# An antibody at a tryptophan of guanylate kinase

A tryptophan on a strand of guanylate kinase, from Enterobacterales, lies at the heart of this site. Two tyrosines and two aspartates sit nearby, and the surrounding helices offer both hydrophobic and charged side chains. The binder is an antibody Fv.

Target sequence: MPNKMILIISGPSGAGKNTCIKQILKKCSDARFITPFTTRTKRHDETNDKDYHFISHDDFLKSYNKKEIIDWDYTLNNYYGFFKTDFENDSNILITHALAKMALRMKSNQLKNCITIFIEPLDVKETQQRITLRDHSKKDLEIRLQHGVDELVHKNLFDYSFISFSSQDTANDIVALIEDLKKS

Starting binder: VH: EVQLVESGGGLVRPGRSLRLSCTVSGFTVRYHAMSWVRQAPGKGLEWISFIEISEDGDTKEYAASVKGRFTISRDDSKNIAYLQMNSLKTEDTAVYYCTRRAKGVDLFSRGFAFDVWGQGTTVTVSS VL: DIQMTQSPSSLSASVGDRVTITCRTSQDVVGMLAWYQQKPGKAPKLLIFDVTNLHTGVPSRFSGSGSGTVFTLTISSLQPEDFAAYYCQQSVFGKFTFGQGTRLEIK

The two are predicted to dock like this:
Amino acid sequence: MPNKMILIISGPSGAGKNTCIKQILKKCSDARFITPFTTRTKRHDETNDKDYHFISHDDFLKSYNKKEIIDWDYTLNNYYGFFKTDFENDSNILITHALAKMALRMKSNQLKNCITIFIEPLDVKETQQRITLRDHSKKDLEIRLQHGVDELVHKNLFDYSFISFSSQDTANDIVALIEDLKKS
Amino acid sequence: EVQLVESGGGLVRPGRSLRLSCTVSGFTVRYHAMSWVRQAPGKGLEWISFIEISEDGDTKEYAASVKGRFTISRDDSKNIAYLQMNSLKTEDTAVYYCTRRAKGVDLFSRGFAFDVWGQGTTVTVSS
Amino acid sequence: DIQMTQSPSSLSASVGDRVTITCRTSQDVVGMLAWYQQKPGKAPKLLIFDVTNLHTGVPSRFSGSGSGTVFTLTISSLQPEDFAAYYCQQSVFGKFTFGQGTRLEIK
């Protein structure tokens, strides 16, 4: 098949993107997760080369100079992005998450057959609670909440948007969308 | 209207201290990285200090020429950034500009440049 | 530390001329390169960010190009208001370095 389907899921911190992606991967046996890279320090509950490729700033510069990066962004004092080789997969469906601006740039400039999906939480209080459980600093919490607002600025530019009542419901909706798009 | 106004410059003898203030209006300093850039008379621009929007872990950066003598800080409740300058030397004589890093909401901006500058305040370090 | 060298240090030109200013870096700056204009007694003004992107309100006669360690600011048809100093700036890893500047004077 010459046409891959690439899904890039964006949304504010605490929107349940990772949980949603895991459920989609369980339901679509022909889908694979594309691991992004980051220069931030790995958290204790994260696994290298599964949640992210955790790389150094020097590794980022080397890969950038070798033109091995599709796109990248600098936010929260760290680089985030994708390696070209991670998209050289024979799966028909590739799924990942990205910052909203990066998802839109990658669709615009680099990736054919890319579908951008925005997930928005139903309850602002629930989103704050999810962020609080993950973060220990009030100042870091405030910065992450402001970052979540910045992500919302771009939601109207996405191909599809979903309001998340639960990660299960959102995953079912995205699987149905995938099935509809296969018929095109 | 977005504005930065520097104050606190003046004439001071070597070895003494000054504190510069950068008063911000038209945006909230809490959500922007802030920087100080100086320019000696007849010379080019020299970046000297930068403070990120994250205060946990205290991400501050300094040029080698001022590290250990200068301290950047911010008071987000008052919408002010500061530069504390200790052990001043004659080579610190310059116009000091406050500036902010662009916070790009534009799709292709990554916010790596300084988009708003104050008019500067003059510091003269002389015997 | 990343060293930034501009050339020429100064030049004279006439209105209508095409002007090119070069910035060389001691290592790759990951496209994190900006250009600023400064008139005497005034604060710097952002012209170009991310090598090629014009800042809001900057006339289209200004353009940026380059990659790796060599970058260029071009003014395609010089106007009277363009006589100023120009600086390149890199921002890799939150440490910022300016070039030494280029003074553009009227001939």

Every structure here is computed, and every verdict on binding is derived from those models rather than measured. Numbering runs sequentially along each chain, not by an antibody scheme. Binder residues are marked heavy-chain or light-chain, and unmarked residues belong to the target.

At the start, heavy-chain R110 and F112 and light-chain V30 and M32 converge on the target's W72, while the tip of CDR-H3 lies along K101, L104 and R105. A script chooses the mutations, and each variant is built on the best design so far and compared with it.

## Heavy-chain E55->D

Heavy-chain E55, in CDR-H2, only grazes the target's I143. Shortened to aspartate, it leaves the binder predicted to bind about as before, and the starting design stays.

The aspartate forms a salt bridge with R144. Such a pair may gain little when water solvates the separate charges nearly as well.

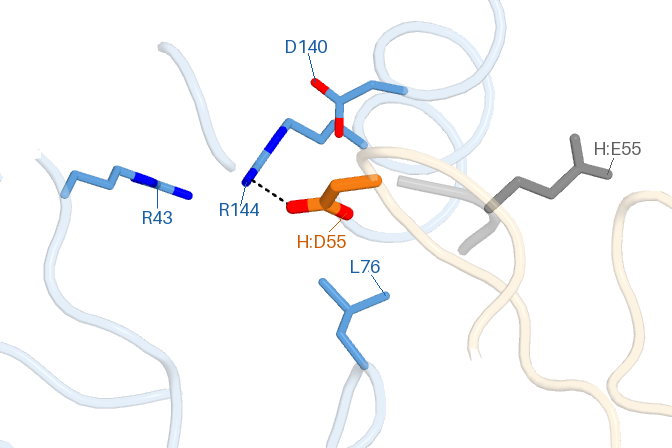
Heavy-chain E55->D, overlaid near R43, L76, D140 and R144, with the old side chain gray, the new one orange and target residues blue. Dashes in these pictures mark polar contacts in a single prediction; some don't hold up in repeat predictions, and the text doesn't count them.

## Heavy-chain K103->V + light-chain M32->F

Heavy-chain K103, in CDR-H3, forms a salt bridge with D150, and light-chain M32, in CDR-L1, rests against W72 and Y79. As far as predicted binding goes, the pair is detrimental, and it is dropped.

The variant has no reliable placement on the target. Valine cannot pair with an aspartate, and a rigid ring may not fit where flexible methionine does. Either could be responsible.

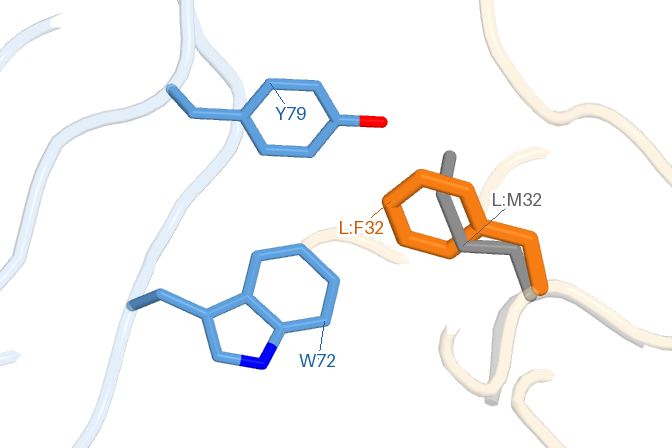
Light-chain M32->F beside W72 and Y79, overlaid on the earlier pose.

## Heavy-chain L107->E + S109->R

In CDR-H3, heavy-chain L107 lies against K101, L104 and R105 and hydrogen-bonds through its backbone to R105. Heavy-chain S109 makes a backbone hydrogen bond to K101. With these mutations, the binder is expected to grip the target worse, so neither is kept.

The model settles on no dependable pose. Glutamate looks like a partner for this basic patch, but lysine and arginine also have long hydrocarbon stems, which leucine probably covers better. The new arginine may also be repelled by their charges.

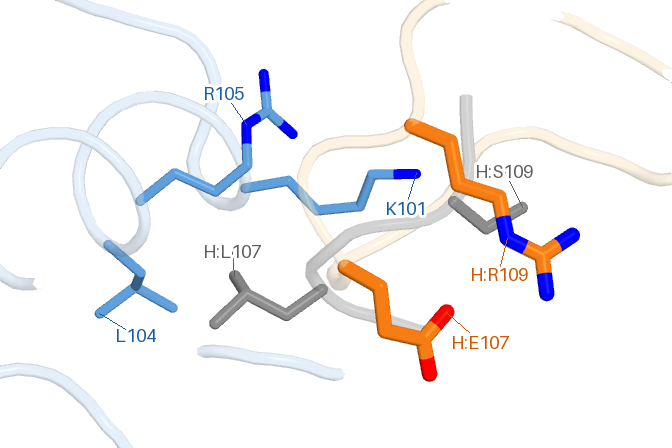
Heavy-chain L107->E + S109->R near K101, L104 and R105, overlaid on the earlier pose.

## Heavy-chain E55->F + light-chain V30->M

Heavy-chain E55 has only its faint contact with I143, whereas light-chain V30, in CDR-L1, meets F60, Y64 and W72. The prediction classes this mutant as strongly affinity-enhancing, and it becomes the best design so far.

The phenylalanine nestles among L76, D140, I143 and R144, and its backbone hydrogen-bonds to N77. Nearby, heavy-chain E52 gains packing and a hydrogen bond with Y74, and the backbone of heavy-chain D56 bonds to D140. The methionine touches F60 and Y64. A ring can bury nonpolar surface that neither acid covers, which plausibly explains much of the gain, though the methionine's share is unknown.

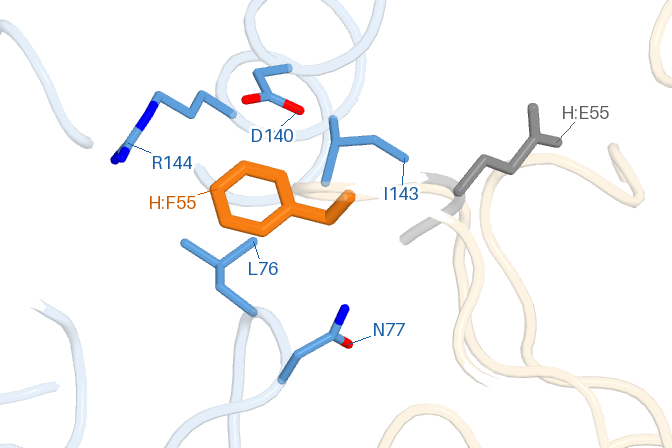
Heavy-chain E55->F, overlaid among L76, N77, D140, I143 and R144.

## Heavy-chain S109->N + light-chain M32->L

Heavy-chain S109 bonds through its backbone to K101, and light-chain M32 now touches only W72. Carrying both mutations, the binder is predicted to bind more readily, and both go forward.

The new residues make the same contacts as the old ones. The additions come elsewhere: heavy-chain V105 reaches V153, heavy-chain R110 adds a salt bridge with D73, and heavy-chain F112 meets Y79. One or both mutations may help CDR-H3 settle against the target.

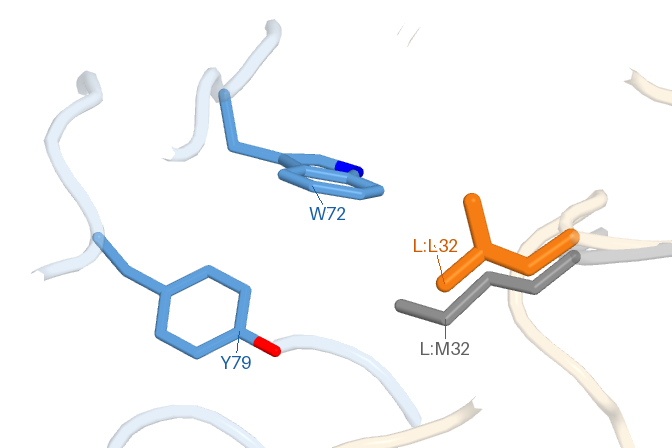
Light-chain M32->L beside W72 and Y79.

## Heavy-chain F112->D + light-chain M30->W

Heavy-chain F112, in CDR-H3, sits against W72, Y74 and Y79, while light-chain M30 at this stage contacts F60, Y64 and W72. For modelled binding, the combination is severely detrimental and is discarded.

No credible pose emerges. Aspartate brings a charge into an aromatic cluster, and tryptophan may crowd its neighbors. This variant cannot separate the two effects.

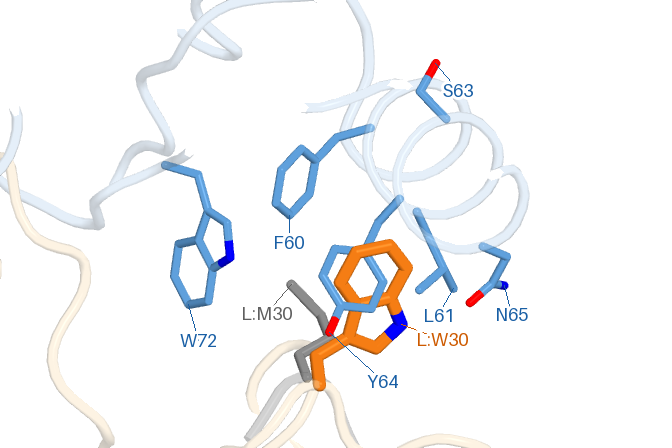
Light-chain M30->W near F60, L61, Y64 and W72, overlaid on the earlier pose.

## Heavy-chain D56->L + R110->S

Heavy-chain D56, in CDR-H2, makes a backbone hydrogen bond to D140. Heavy-chain R110, in CDR-H3, pairs with D71 and D73, lies against W72 and hydrogen-bonds to its backbone, despite the like charge of R105 nearby. With these replacements, the predicted grip is far worse, and the best design so far stands.

The binder's position becomes uncertain. Serine has neither arginine's reach nor its charge, making it the likelier cause, although the leucine could also disturb CDR-H2.

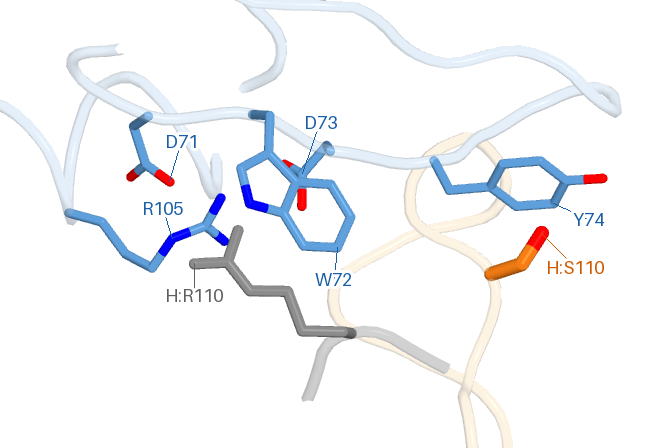
Heavy-chain R110->S near D71, W72, D73 and R105, overlaid on the earlier pose.

## Heavy-chain I53->L + N109->Y

Heavy-chain I53, in CDR-H2, touches N77 and I143 and has a backbone hydrogen bond to N77. Heavy-chain N109 has one to K101. This mutant is computed to be strongly affinity-reducing and is set aside.

The tyrosine keeps the K101 bond. The leucine touches K139 and I143 but leaves N77, which heavy-chain E52 and T59 pick up. Heavy-chain R30 and Y31 lose their packing on E142, and the arginine also loses I143. These changes suggest shifted loops, caused either by the altered branching of leucine or by the bulk of tyrosine.

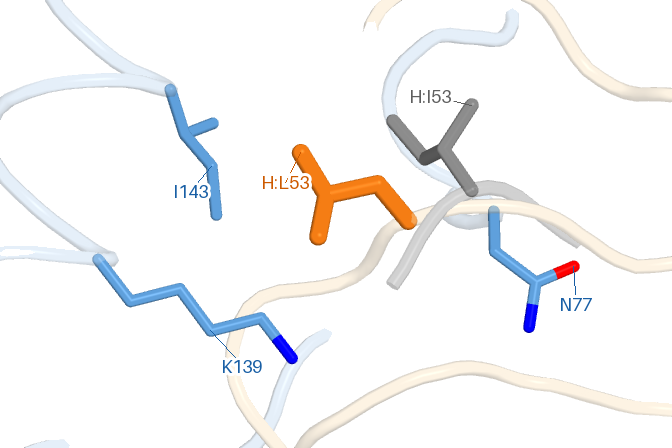
Heavy-chain I53->L with N77, K139 and I143.

## Heavy-chain G104->E + F112->I

Heavy-chain G104, in CDR-H3, hydrogen-bonds through its backbone to K101, and heavy-chain F112 contacts W72, Y74 and Y79. So mutated, the binder is expected to bind less readily, and the pair is not retained.

Glutamate preserves the backbone bond, but isoleucine finds no lasting contact. Heavy-chain V105 loses V153, and heavy-chain L107 trades its packing on R105 for H154. Hydrophobicity seems insufficient without the ring's length and flat face, though replacing glycine may also strain the loop.

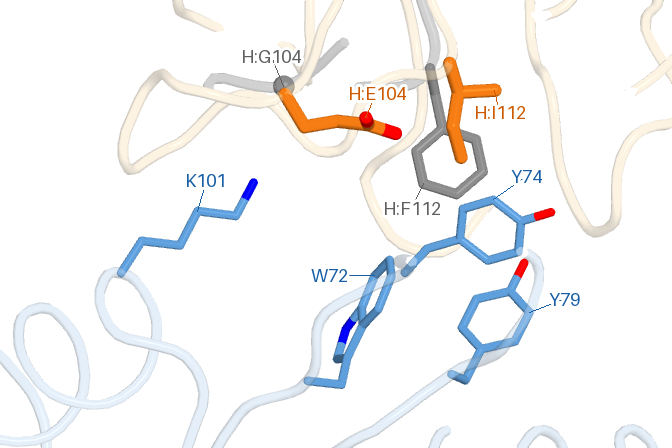
Heavy-chain G104->E + F112->I with W72, Y74, Y79 and K101.

## Heavy-chain F112->D

Here heavy-chain F112, the partner of W72, Y74 and Y79, is replaced alone. Where predicted binding is concerned, the mutation is highly detrimental and goes no further.

The aspartate makes no stable contact, and heavy-chain V105 again loses V153. As with isoleucine, the likely cost is the lost aromatic packing. This mutation could by itself account for the large drop seen alongside light-chain M30->W, so that tryptophan's effect remains unknown.

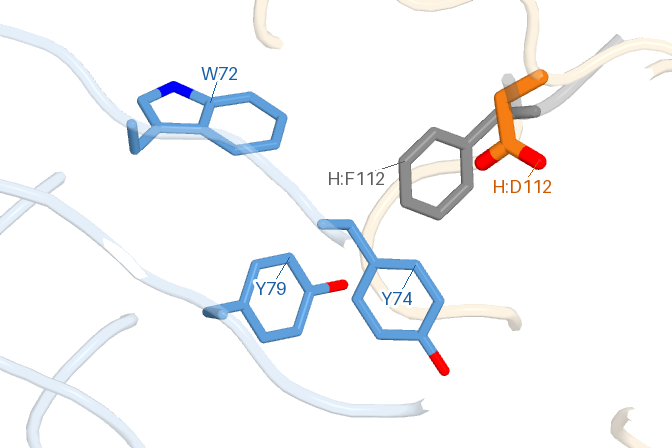
Heavy-chain F112->D facing W72, Y74 and Y79.

## Heavy-chain G104->A + R110->Q

Heavy-chain G104 supplies its backbone bond to K101, and heavy-chain R110 engages D71, W72 and D73. With alanine and glutamine in their places, the modelled grip is worse, and both are left behind.

Alanine keeps the K101 bond. Glutamine still lies against W72 but loses the salt bridges and the hydrogen bond. Contacts from heavy-chain V105 to V153 and heavy-chain F112 to Y79 also disappear. Together with the serine variant, this suggests that the arginine's attraction to the aspartates outweighs repulsion from R105, although it is never replaced alone.

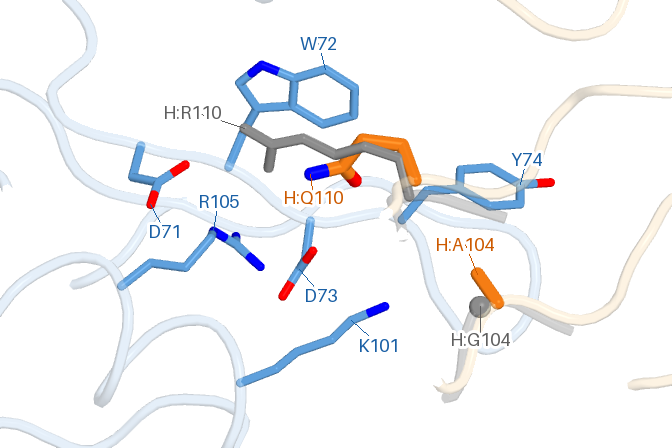
Heavy-chain G104->A + R110->Q with D71, W72, D73, K101 and R105.

## Heavy-chain G104->L + light-chain F93->Y

Heavy-chain G104 bonds to K101, while light-chain F93, in CDR-L3, fits among H57, F60, L61 and Y79. The computed classification is affinity-reducing, so the best design so far is unchanged.

The backbone bond survives again, but the tyrosine retains only L61. Heavy-chain Y31, R110 and F112 lose E142, D73 and Y79, respectively. The added hydroxyl may suit this largely nonpolar pocket poorly. The glycine could also matter, since every variant replacing it fares worse, though always with a second mutation.

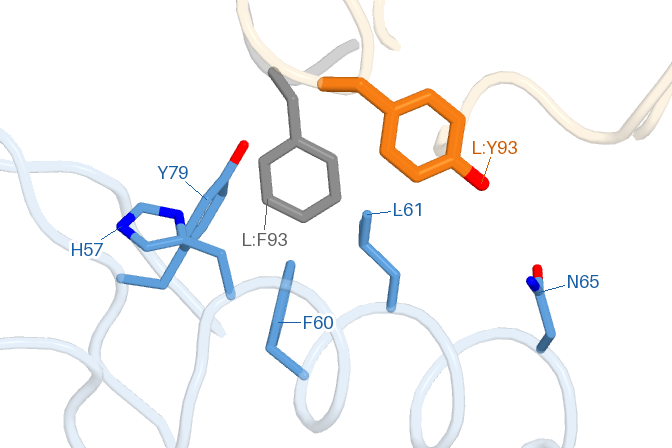
Light-chain F93->Y with H57, F60, L61 and Y79.

## Light-chain F96->S

Light-chain F96, in CDR-L3, has no persistent contact with the target. With serine there, the binder is predicted to bind more readily, and the mutation is carried forward.

Serine makes no lasting contact either, so the contacts do not explain the gain. An indirect effect on loop packing is possible.

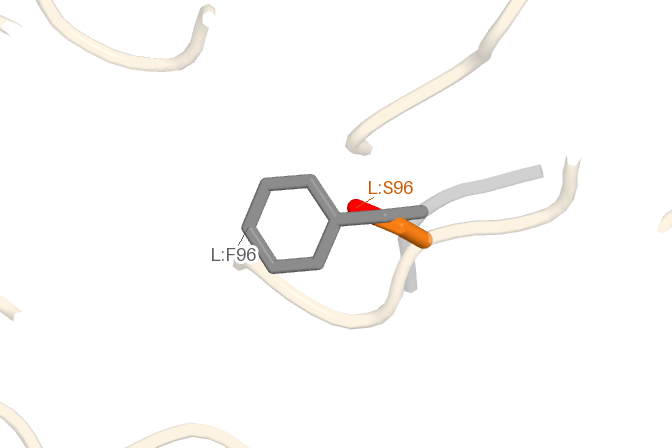
Light-chain F96->S, with no target residue close enough to be drawn.

## Heavy-chain S54->E + D56->Y

In CDR-H2, heavy-chain S54 just brushes D140 and I143, and heavy-chain D56 now only skims D140. For predicted binding, the pair is markedly detrimental and is not adopted.

The model offers no trustworthy pose. Glutamate may be repelled by D140, and either larger side chain could displace heavy-chain F55 between them. A residue with little contact is not necessarily free to change.

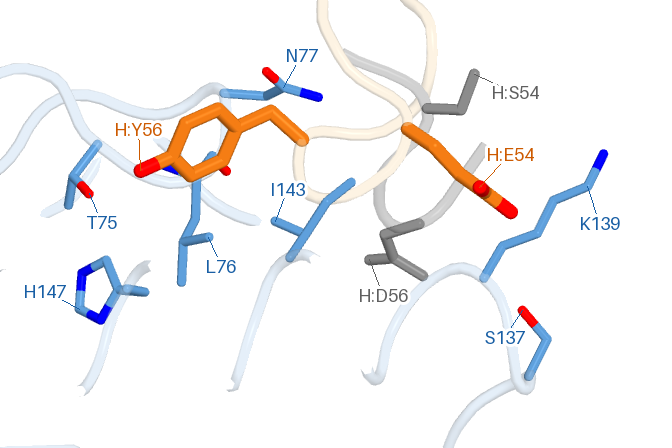
Heavy-chain S54->E + D56->Y near L76, N77, K139 and I143, overlaid on the earlier pose.

## The resulting design

The best design overall carries heavy-chain E55->F + S109->N and light-chain V30->M + M32->L + F96->S. It is predicted to bind far better than the start, with a confidently modelled interface.

Final binder: VH: EVQLVESGGGLVRPGRSLRLSCTVSGFTVRYHAMSWVRQAPGKGLEWISFIEISFDGDTKEYAASVKGRFTISRDDSKNIAYLQMNSLKTEDTAVYYCTRRAKGVDLFNRGFAFDVWGQGTTVTVSS VL: DIQMTQSPSSLSASVGDRVTITCRTSQDVMGLLAWYQQKPGKAPKLLIFDVTNLHTGVPSRFSGSGSGTVFTLTISSLQPEDFAAYYCQQSVFGKSTFGQGTRLEIK

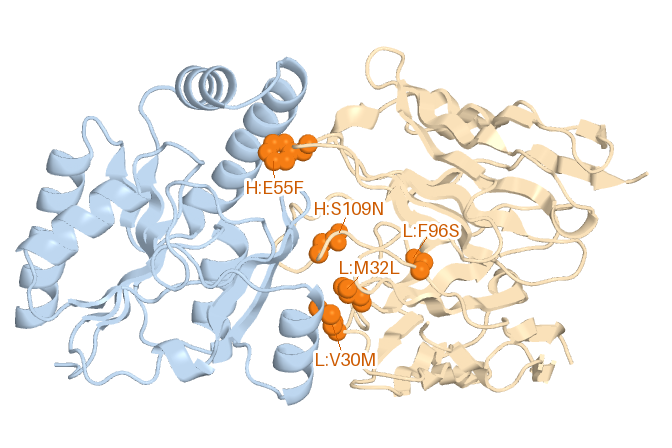
The final complex, with the target pale blue, the binder pale orange and side chains that differ from the start as orange spheres.

## What this target wants

The predictions favor close packing around the target's aromatic residues. The clearest case is phenylalanine at heavy-chain 112, against W72, Y74 and Y79. Light-chain M30 and L32 add aliphatic cover on W72, and light-chain F93 occupies the pocket by F60 and L61. At heavy-chain 55, the models favor a ring against L76 and I143, where an added salt bridge makes no clear difference.

Evidence from paired mutations supports keeping heavy-chain R110 by D71, heavy-chain K103 by D150, and hydrophobic heavy-chain L107 along K101, L104 and R105. It also points to glycine at heavy-chain 104, isoleucine at heavy-chain 53, and a modest neutral side chain such as asparagine at heavy-chain 109. Off the interface, serine is preferred to phenylalanine at light-chain 96.

The models argue against trading the central phenylalanine for an acid. More tentatively, they disfavor removing the basic residues that meet the target's aspartates and enlarging the residues on either side of heavy-chain F55.